Scientist: The target is a GGDEF domain-containing protein from Actinomycetota.

Target sequence: MNDDTIELTNVEERLQERIRDLESENAHLRLQLAIMSSTDPVTGLANRAGIVDSIEVAINRLPRMSEPFAVVGVRFPQLNELNDDDLRIDAVRDLGALLAAGLRNVDRVGRIDDTTFVAVLANIPTDHVSTVTDRTRGTLGALVEVAGLPESSLEPGLCAISVVDPAHQTNAMVLLETISEHLSSGETSLVVF

Starting minibinder: DDDDDDEDDEEDEEELERIAEKLMEFFRSKVKKYKKRGGNKSTKIIIFLFLFVALILLNLFLP

Predicted starting complex, target first:
């Protein structure tokens, strides 16, 4: 091996090391951008894009792991009756914190628009989801009476989708559109996929 | 069904009690905050929304 060959080998090794360093830095920067682009800045929870990602992970896991999951949308249209913007932002933050604190580490929660939160509940059977929606529906009237808000036609909405059939082709956008449609009714609903 | 069912019920009940205690502490703290900062109607709205979320969370953990 002559001196020119050794020199070219050393240059190639330095270039390869630099390529690996740049690839590592690029991967870290892309991860940071993905985190920023998937987070709701008001609550620190996932935003719509972050929830889409969580749903797609759950859909892909369903046929491999036989793990049914749920997508639960909750809408709080009464937030728009808070005329003080700072008060409304505080309420949104506190609602988000309460939802996050009450869920498991494997669950995900996000805020997909001004009044709507979505949770992705891992490994939960349809019967459990059905019990949650039935109990919520059965007690909502008593809750409205206790809170003393009889004049408002705006009630919080709840829609749960239980996703159990791995042969049912779906995606996150279909599930979120279904959530939005049922939440518009203002009633508690359950949909089984 | 007494032994295994009782252990499962005790674990679920302990989990539910832990969640309920966290919800109660959260609720006390925020009710004081919103009574000081908002009007009567705004406070009623916010408390109602917190109660609704608490209802959903408790229903998730009830058997």
């Amino acid at each position: 091996m002559n001196d020119d060959t050794i020199e070219l080998t050393n240059v190639e090794e330095r270039l390869q090391e630099r390529i690996r360093d740049l690839e590592s830095e690029n991967a870290h920067l892309r991860l940071q951008l993905a985190i920023m682009s998937s987070t709701d800045p008001v609550t620190g929870l996932a935003n719509r894009a972050g929830i889409v990602d969580s749903i797609e992970v759950a859909i892909n896991r369903l046929p491999r792991m036989s793990e049914p999951f749920a997508v639960v949308g909750v809408r709080f249209p009464q937030l728009n009756e808070l005329n003080d913007d700072d008060l409304r932002i505080d309420a949104v933050r506190d609602l988000g914190a309460l939802l996050a604190a009450g869920l498991r580490n494997v669950d995900r929660v996000g805020r997909i628009d001004d009044t709507t939160f979505v949770a992705v509940l891992a490994n939960i059977p349809t019967d459990h989801v059905s019990t949650v929606t039935d109990r919520t529906r059965g007690t909502l009237g008593a809750l409205v009476e206790v809170a003393g808000l009889p004049e408002s036609s705006l009630e919080p909405g709840l829609c749960a989708i239980s996703v159990v059939d791995p042969a049912h082709q779906t995606n996150a956008m279909v599930l979120l559109e279904t959530i939005s449609e049922h939440l518009s009714s203002g009633e508690t609903s359950l949909v089984v996929f | 069904d007494d032994d295994d069912d009782d252990e499962d019920d005790e674990e679920d009940e302990e989990e539910l009690e832990r969640i309920a205690e966290k919800l109660m502490e959260f609720f006390r703290s925020k009710v004081k905050k919103y009574k000081k900062r908002g009007g009567n109607k705004s406070t009623k709205i916010i408390i109602f929304l917190f109660l609704f979320v608490a209802l959903i969370l408790l229903n998730l953990f009830l058997p």

Nothing here is measured: the structures and all effects on binding are computed predictions.

What does Leu49Arg do in the binder? The leucine, in helix 2, rests against target Phe76, Leu79 and Leu95.

Colleague: The calculation has no real preference, so the starting design remains the parent. Arginine loses target Leu79 but hydrogen-bonds to Gln78, and its long stem probably stands in for leucine.

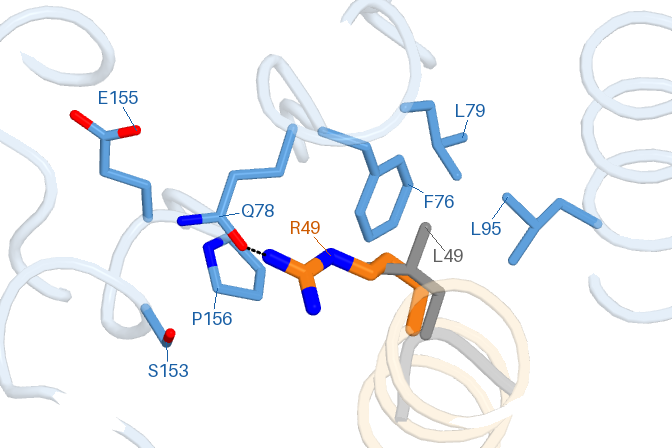
Leu49Arg near target Phe76, Gln78 and Leu95, with the old side chain gray, the new one orange and target residues blue. The close-ups each come from a single predicted structure, whose polar contacts are dashed; the text goes by what most predictions agree on, which may be fewer bonds.

Scientist: And Tyr34Lys + Phe50Val? The helix 1 tyrosine hydrogen-bonds to target Asp94 and the backbone of Asp90 and Ala91. The phenylalanine meets target Asp94 and Leu95.

Colleague: This variant is strongly disfavored and dropped. Lysine finds no stable partner, valine only grazes the target, and other helix 1 contacts vanish. Either ring, or both, may help seat the helices.

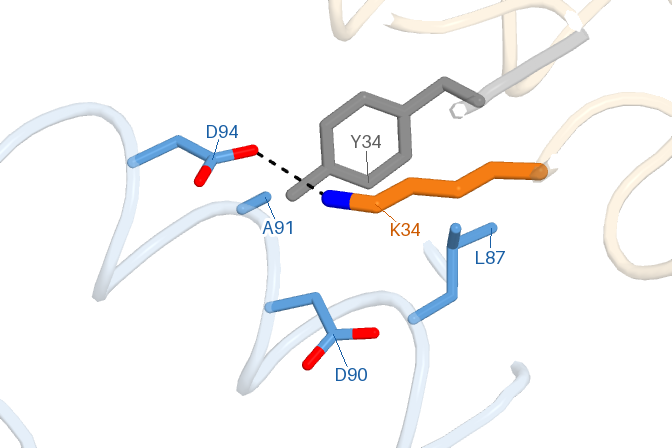
Tyr34Lys beside target Leu87, Asp90, Ala91 and Asp94.

Scientist: What about Ile56Ala, where helix 2 touches target Val74?

Colleague: It is neither favored nor disfavored, and the parent stays. Alanine just brushes target Thr136, so bulk here seems dispensable.

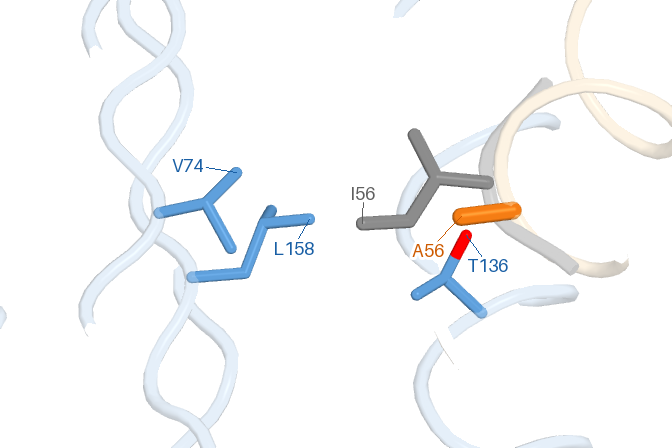
Ile56Ala with target Val74, Thr136 and Leu158.

Scientist: How does Asp12Glu + Leu62Phe fare? The helix 1 aspartate has no lasting contact. The leucine, in the tail, touches target Arg135 and hydrogen-bonds to it through the backbone.

Colleague: About like the parent, so neither change is kept. Glutamate stays free and the backbone bond survives, presumably because it needs no particular side chain.

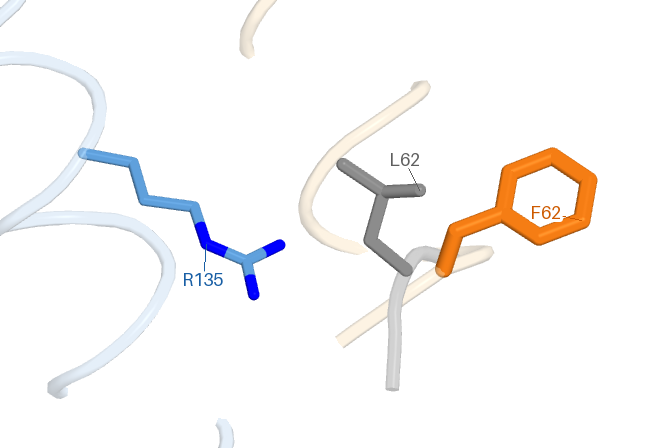
Leu62Phe beside target Arg135.

Scientist: Consider Val53Tyr + Leu62Trp. The helix 2 valine sits among target Phe76, Leu98 and Leu99, and the leucine by Arg135.

Colleague: The calculation heavily disfavors the pair, which is discarded. The binder cannot be placed reliably, so its contacts are unknown. Tyrosine may overcrowd valine's site, but tryptophan could also be responsible.

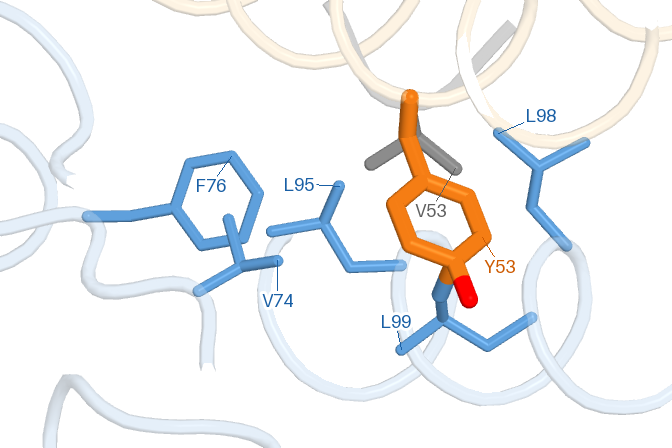
Val53Tyr with target Phe76, Leu98 and Leu99.

Scientist: What of Phe48Trp? That helix 2 ring covers target Leu143, Val144, Ala147, Leu149 and Pro156.

Colleague: It comes out even, and phenylalanine stays. Tryptophan reaches target Leu143, Ala147 and Pro150, apparently trading one nonpolar footprint for another.

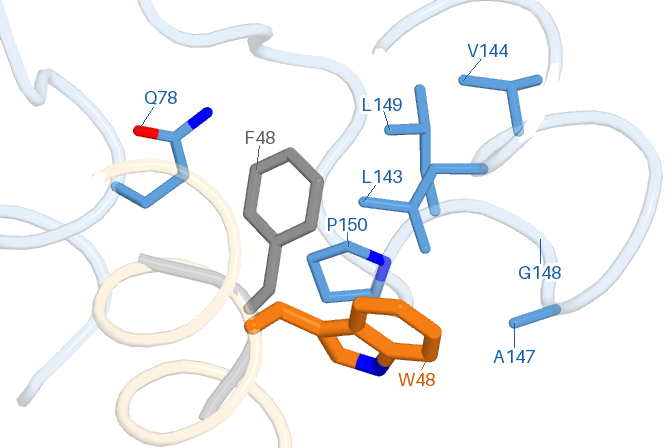
Phe48Trp near target Leu143, Ala147 and Pro150.

Scientist: And Phe52Tyr + Val53Ile? The phenylalanine lies in a patch including target Val74, Phe76, Thr136 and Leu140, with the valine next door.

Colleague: The calculation is indifferent, so the parent stands. Tyrosine keeps the ring's partners and isoleucine adds target Leu95. Similar shapes probably preserve the fit.

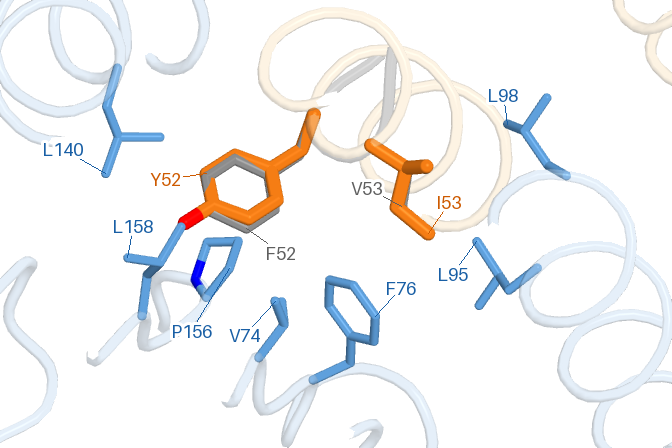
Phe52Tyr + Val53Ile among target Phe76, Leu95, Leu98 and Leu140.

Scientist: What happens with Arg37His? This helix 1 arginine leans on target Leu87 and forms a salt bridge with Asp90.

Colleague: Little difference emerges, and arginine stays. Histidine skims target Leu87 and loses the bridge, suggesting that this charge pair contributes little.

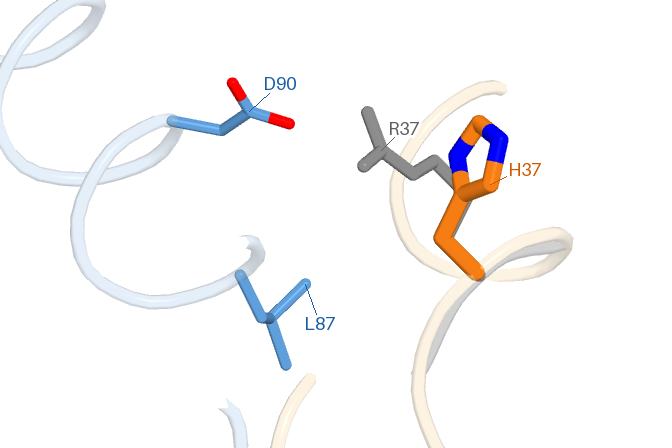
Arg37His beside target Leu87 and Asp90.

Scientist: How about Phe26Leu, where helix 1 meets target Asp94 and Leu98?

Colleague: It is favored by the calculation and becomes the parent. Leucine lies against target Ala97 and Leu98, while binder Ile19 now reaches target Gly102 and Arg104, though some contacts elsewhere disappear. The smaller side chain may let helix 1 settle differently.

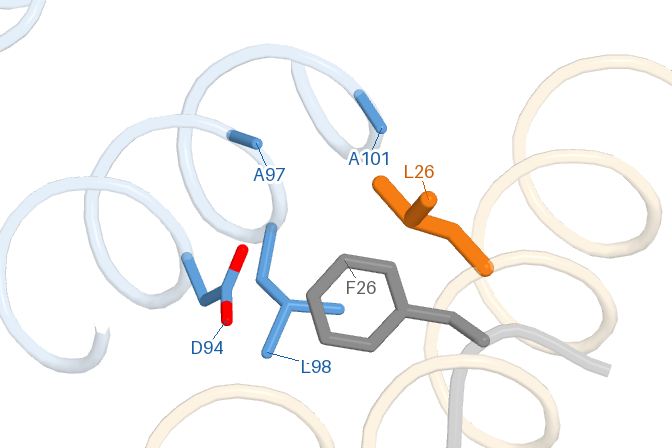
Phe26Leu near target Asp94, Ala97 and Leu98.

Scientist: What about Phe48Asn + Phe52Tyr? The first ring covers the patch around target Ala147, and the second meets Phe76 and Leu140.

Colleague: The pair roughly ties with the parent and is left behind. Asparagine hardly reaches the target, while tyrosine keeps the ring's contacts and adds target Leu143. Position 48 seems tolerant, unless the changes offset each other.

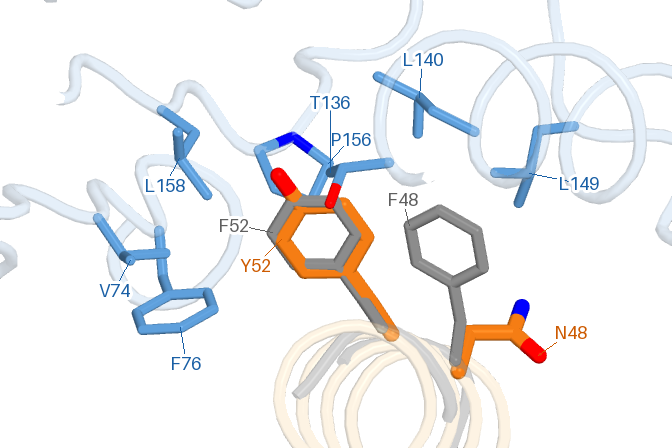
Phe48Asn + Phe52Tyr with target Phe76, Leu140 and Leu149.

Scientist: And Leu23Phe + Leu62Phe? The helix 1 leucine touches target Leu98, and the tail leucine now only brushes His128 and Arg135.

Colleague: The calculation favors this variant, so both changes join Phe26Leu in the parent. Binder Phe23 spans target Leu98 and Gly102, and binder Phe62 makes a backbone hydrogen bond to target Arg135. A flat ring may suit the surface that glycine leaves open, but neither change is examined alone.

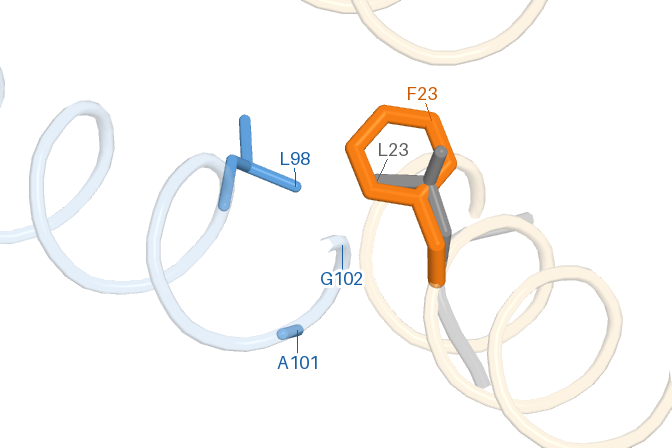
Leu23Phe beside target Leu98, Ala101 and Gly102.

Scientist: What does Asp9Thr do, early in helix 1, where the aspartate has no regular partner?

Colleague: It is essentially neutral and is not kept, probably because threonine also stays clear of the target.

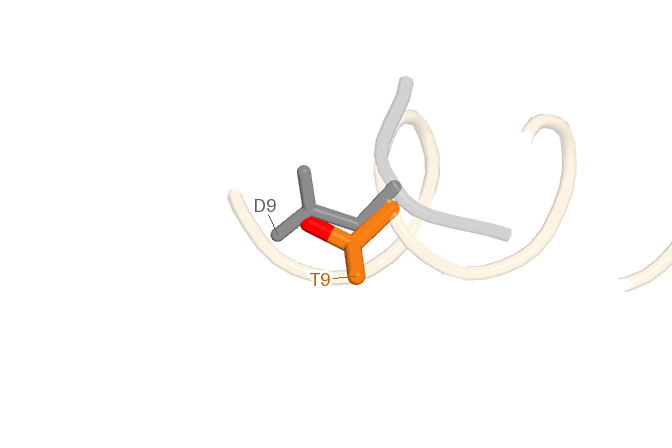
Asp9Thr, with no target residue near enough to draw.

Scientist: Take Leu51Asn, where helix 2 touches target Leu143.

Colleague: Neither version is favored, so leucine remains. Asparagine keeps that contact, suggesting a peripheral site that accepts a polar group.

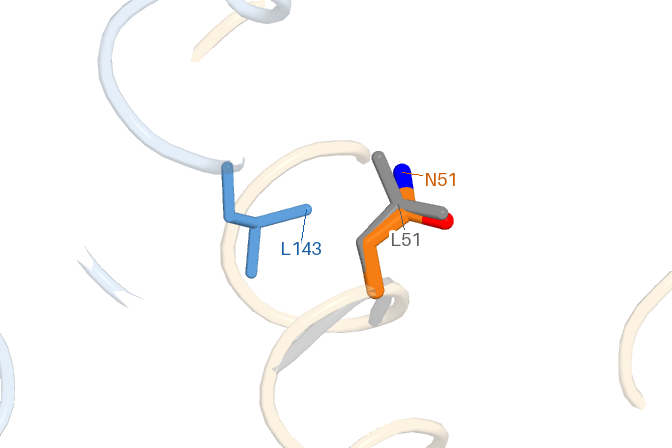
Leu51Asn beside target Leu143.

Scientist: How does Asp4Trp + Ile19Arg compare? The aspartate is in the opening loop, without a stable contact. The helix 1 isoleucine meets target Gly102 and Arg104.

Colleague: It is about level with the parent, which stays. Tryptophan finds no partner, while arginine adds target Leu103 and a hydrogen bond to the Gly102 backbone.

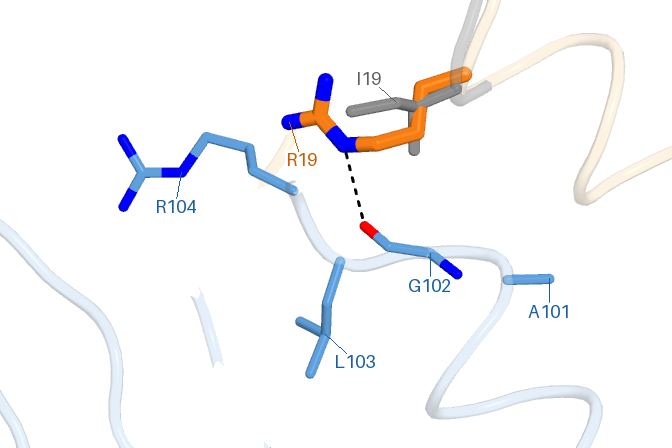
Ile19Arg, from the paired variant, near target Gly102, Leu103 and Arg104.

Scientist: And Ile19Arg alone, at that same site?

Colleague: Again the calculation has no preference, and isoleucine stays. The same hydrogen bond forms, perhaps offset by placing a positive charge near target Arg104.

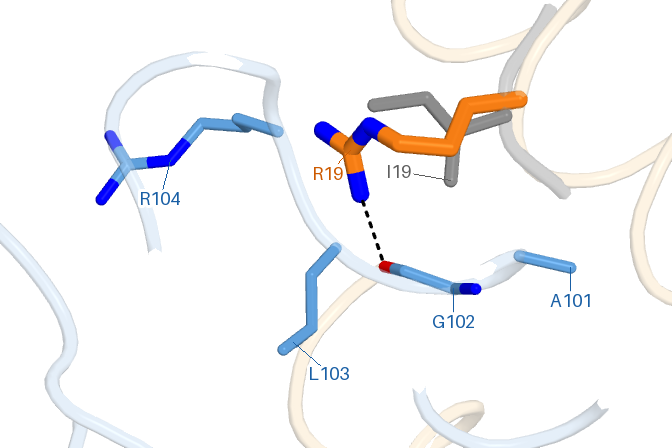
Ile19Arg alone with target Gly102, Leu103 and Arg104.

Scientist: What about Ser42Glu? This helix 2 serine lightly touches target Leu82 and Leu87.

Colleague: It is a draw, so serine is retained. Glutamate engages both leucines and hydrogen-bonds to the backbone of target Asn83. The contacts don't explain why no advantage follows.

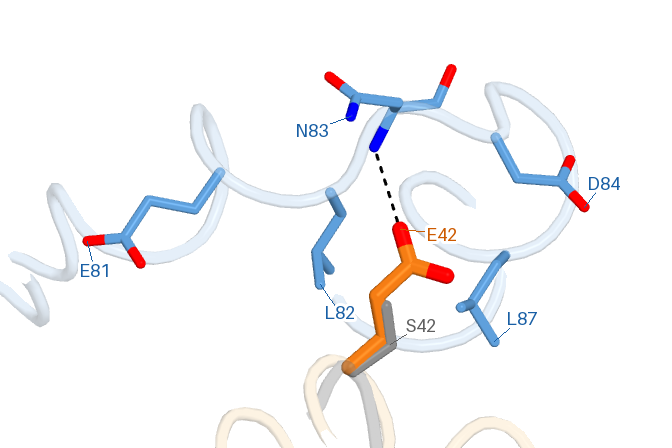
Ser42Glu near target Leu82, Asn83 and Leu87.

Scientist: And Asp4Trp + Phe27His? The loop aspartate is free, and the helix 1 phenylalanine grazes target Leu98.

Colleague: That is disfavored by a wide margin and dropped. Neither new residue holds a contact, and helix 1 shifts from target Leu98, Gly102 and Arg104 toward Ala142 and Val146. The phenylalanine may support the binder's arrangement in a way that polar histidine cannot.

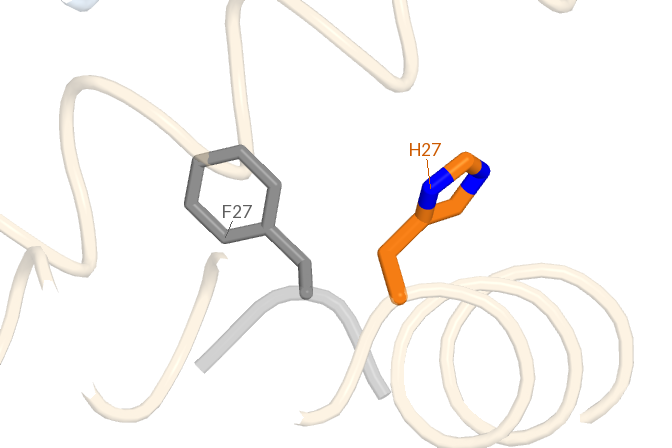
Phe27His, with the old binder overlaid on the new pose and no target residue close enough to draw.

Scientist: What does Asp4Trp do by itself in that free loop?

Colleague: The calculation treats it much like the parent, which is retained. Tryptophan still has no partner, and its neutrality points to Phe27His as the likely cause of the pair's setback.

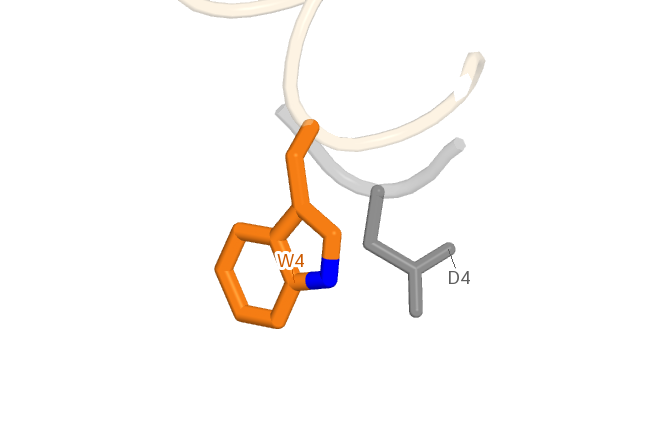
Asp4Trp, with no target residue within drawing range.

Scientist: Which design is best overall?

Colleague: The one carrying Leu23Phe + Phe26Leu + Leu62Phe. It is strongly favored over the start, and its interface is predicted with confidence.

Final sequence: DDDDDDEDDEEDEEELERIAEKFMELFRSKVKKYKKRGGNKSTKIIIFLFLFVALILLNLFFP

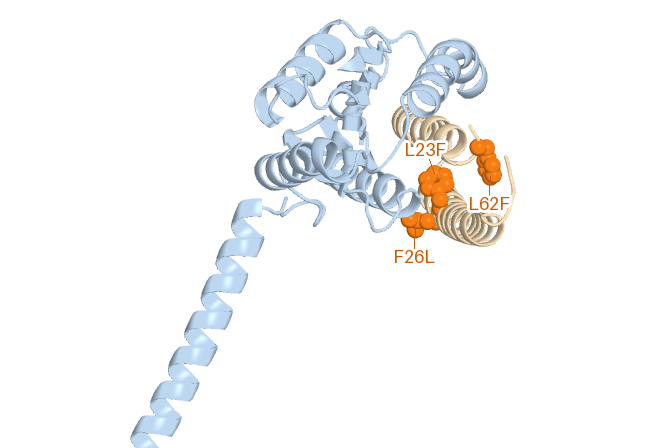
The final complex, with the target pale blue, the binder pale orange and the side chains changed from the start as orange spheres.

Scientist: So what does this target want from a binder?

Colleague: The predictions favor a largely hydrophobic helix 2 against the surface around target Phe76, Leu95 and Leu140. On the binder, that means phenylalanine or tyrosine at 52 and a branched valine or isoleucine at 53, with more freedom at 48, 49, 51 and 56. In helix 1, they favor leucine at 26 against target Ala97 and Leu98, and phenylalanine at 23 over target Gly102, the latter seen only together with binder Phe62. Binder Tyr34, Lys30 and Lys33 supply hydrogen bonds and salt bridges around target Asp94.

The predictions argue against removing the binder's rings at 34 and 50 together, against pairing bulky aromatics at 53 and 62, and probably against histidine at 27, however slight the original contact looks. Extra hydrogen bonds from binder positions 19, 42 or 49 bring no predicted gain in binding.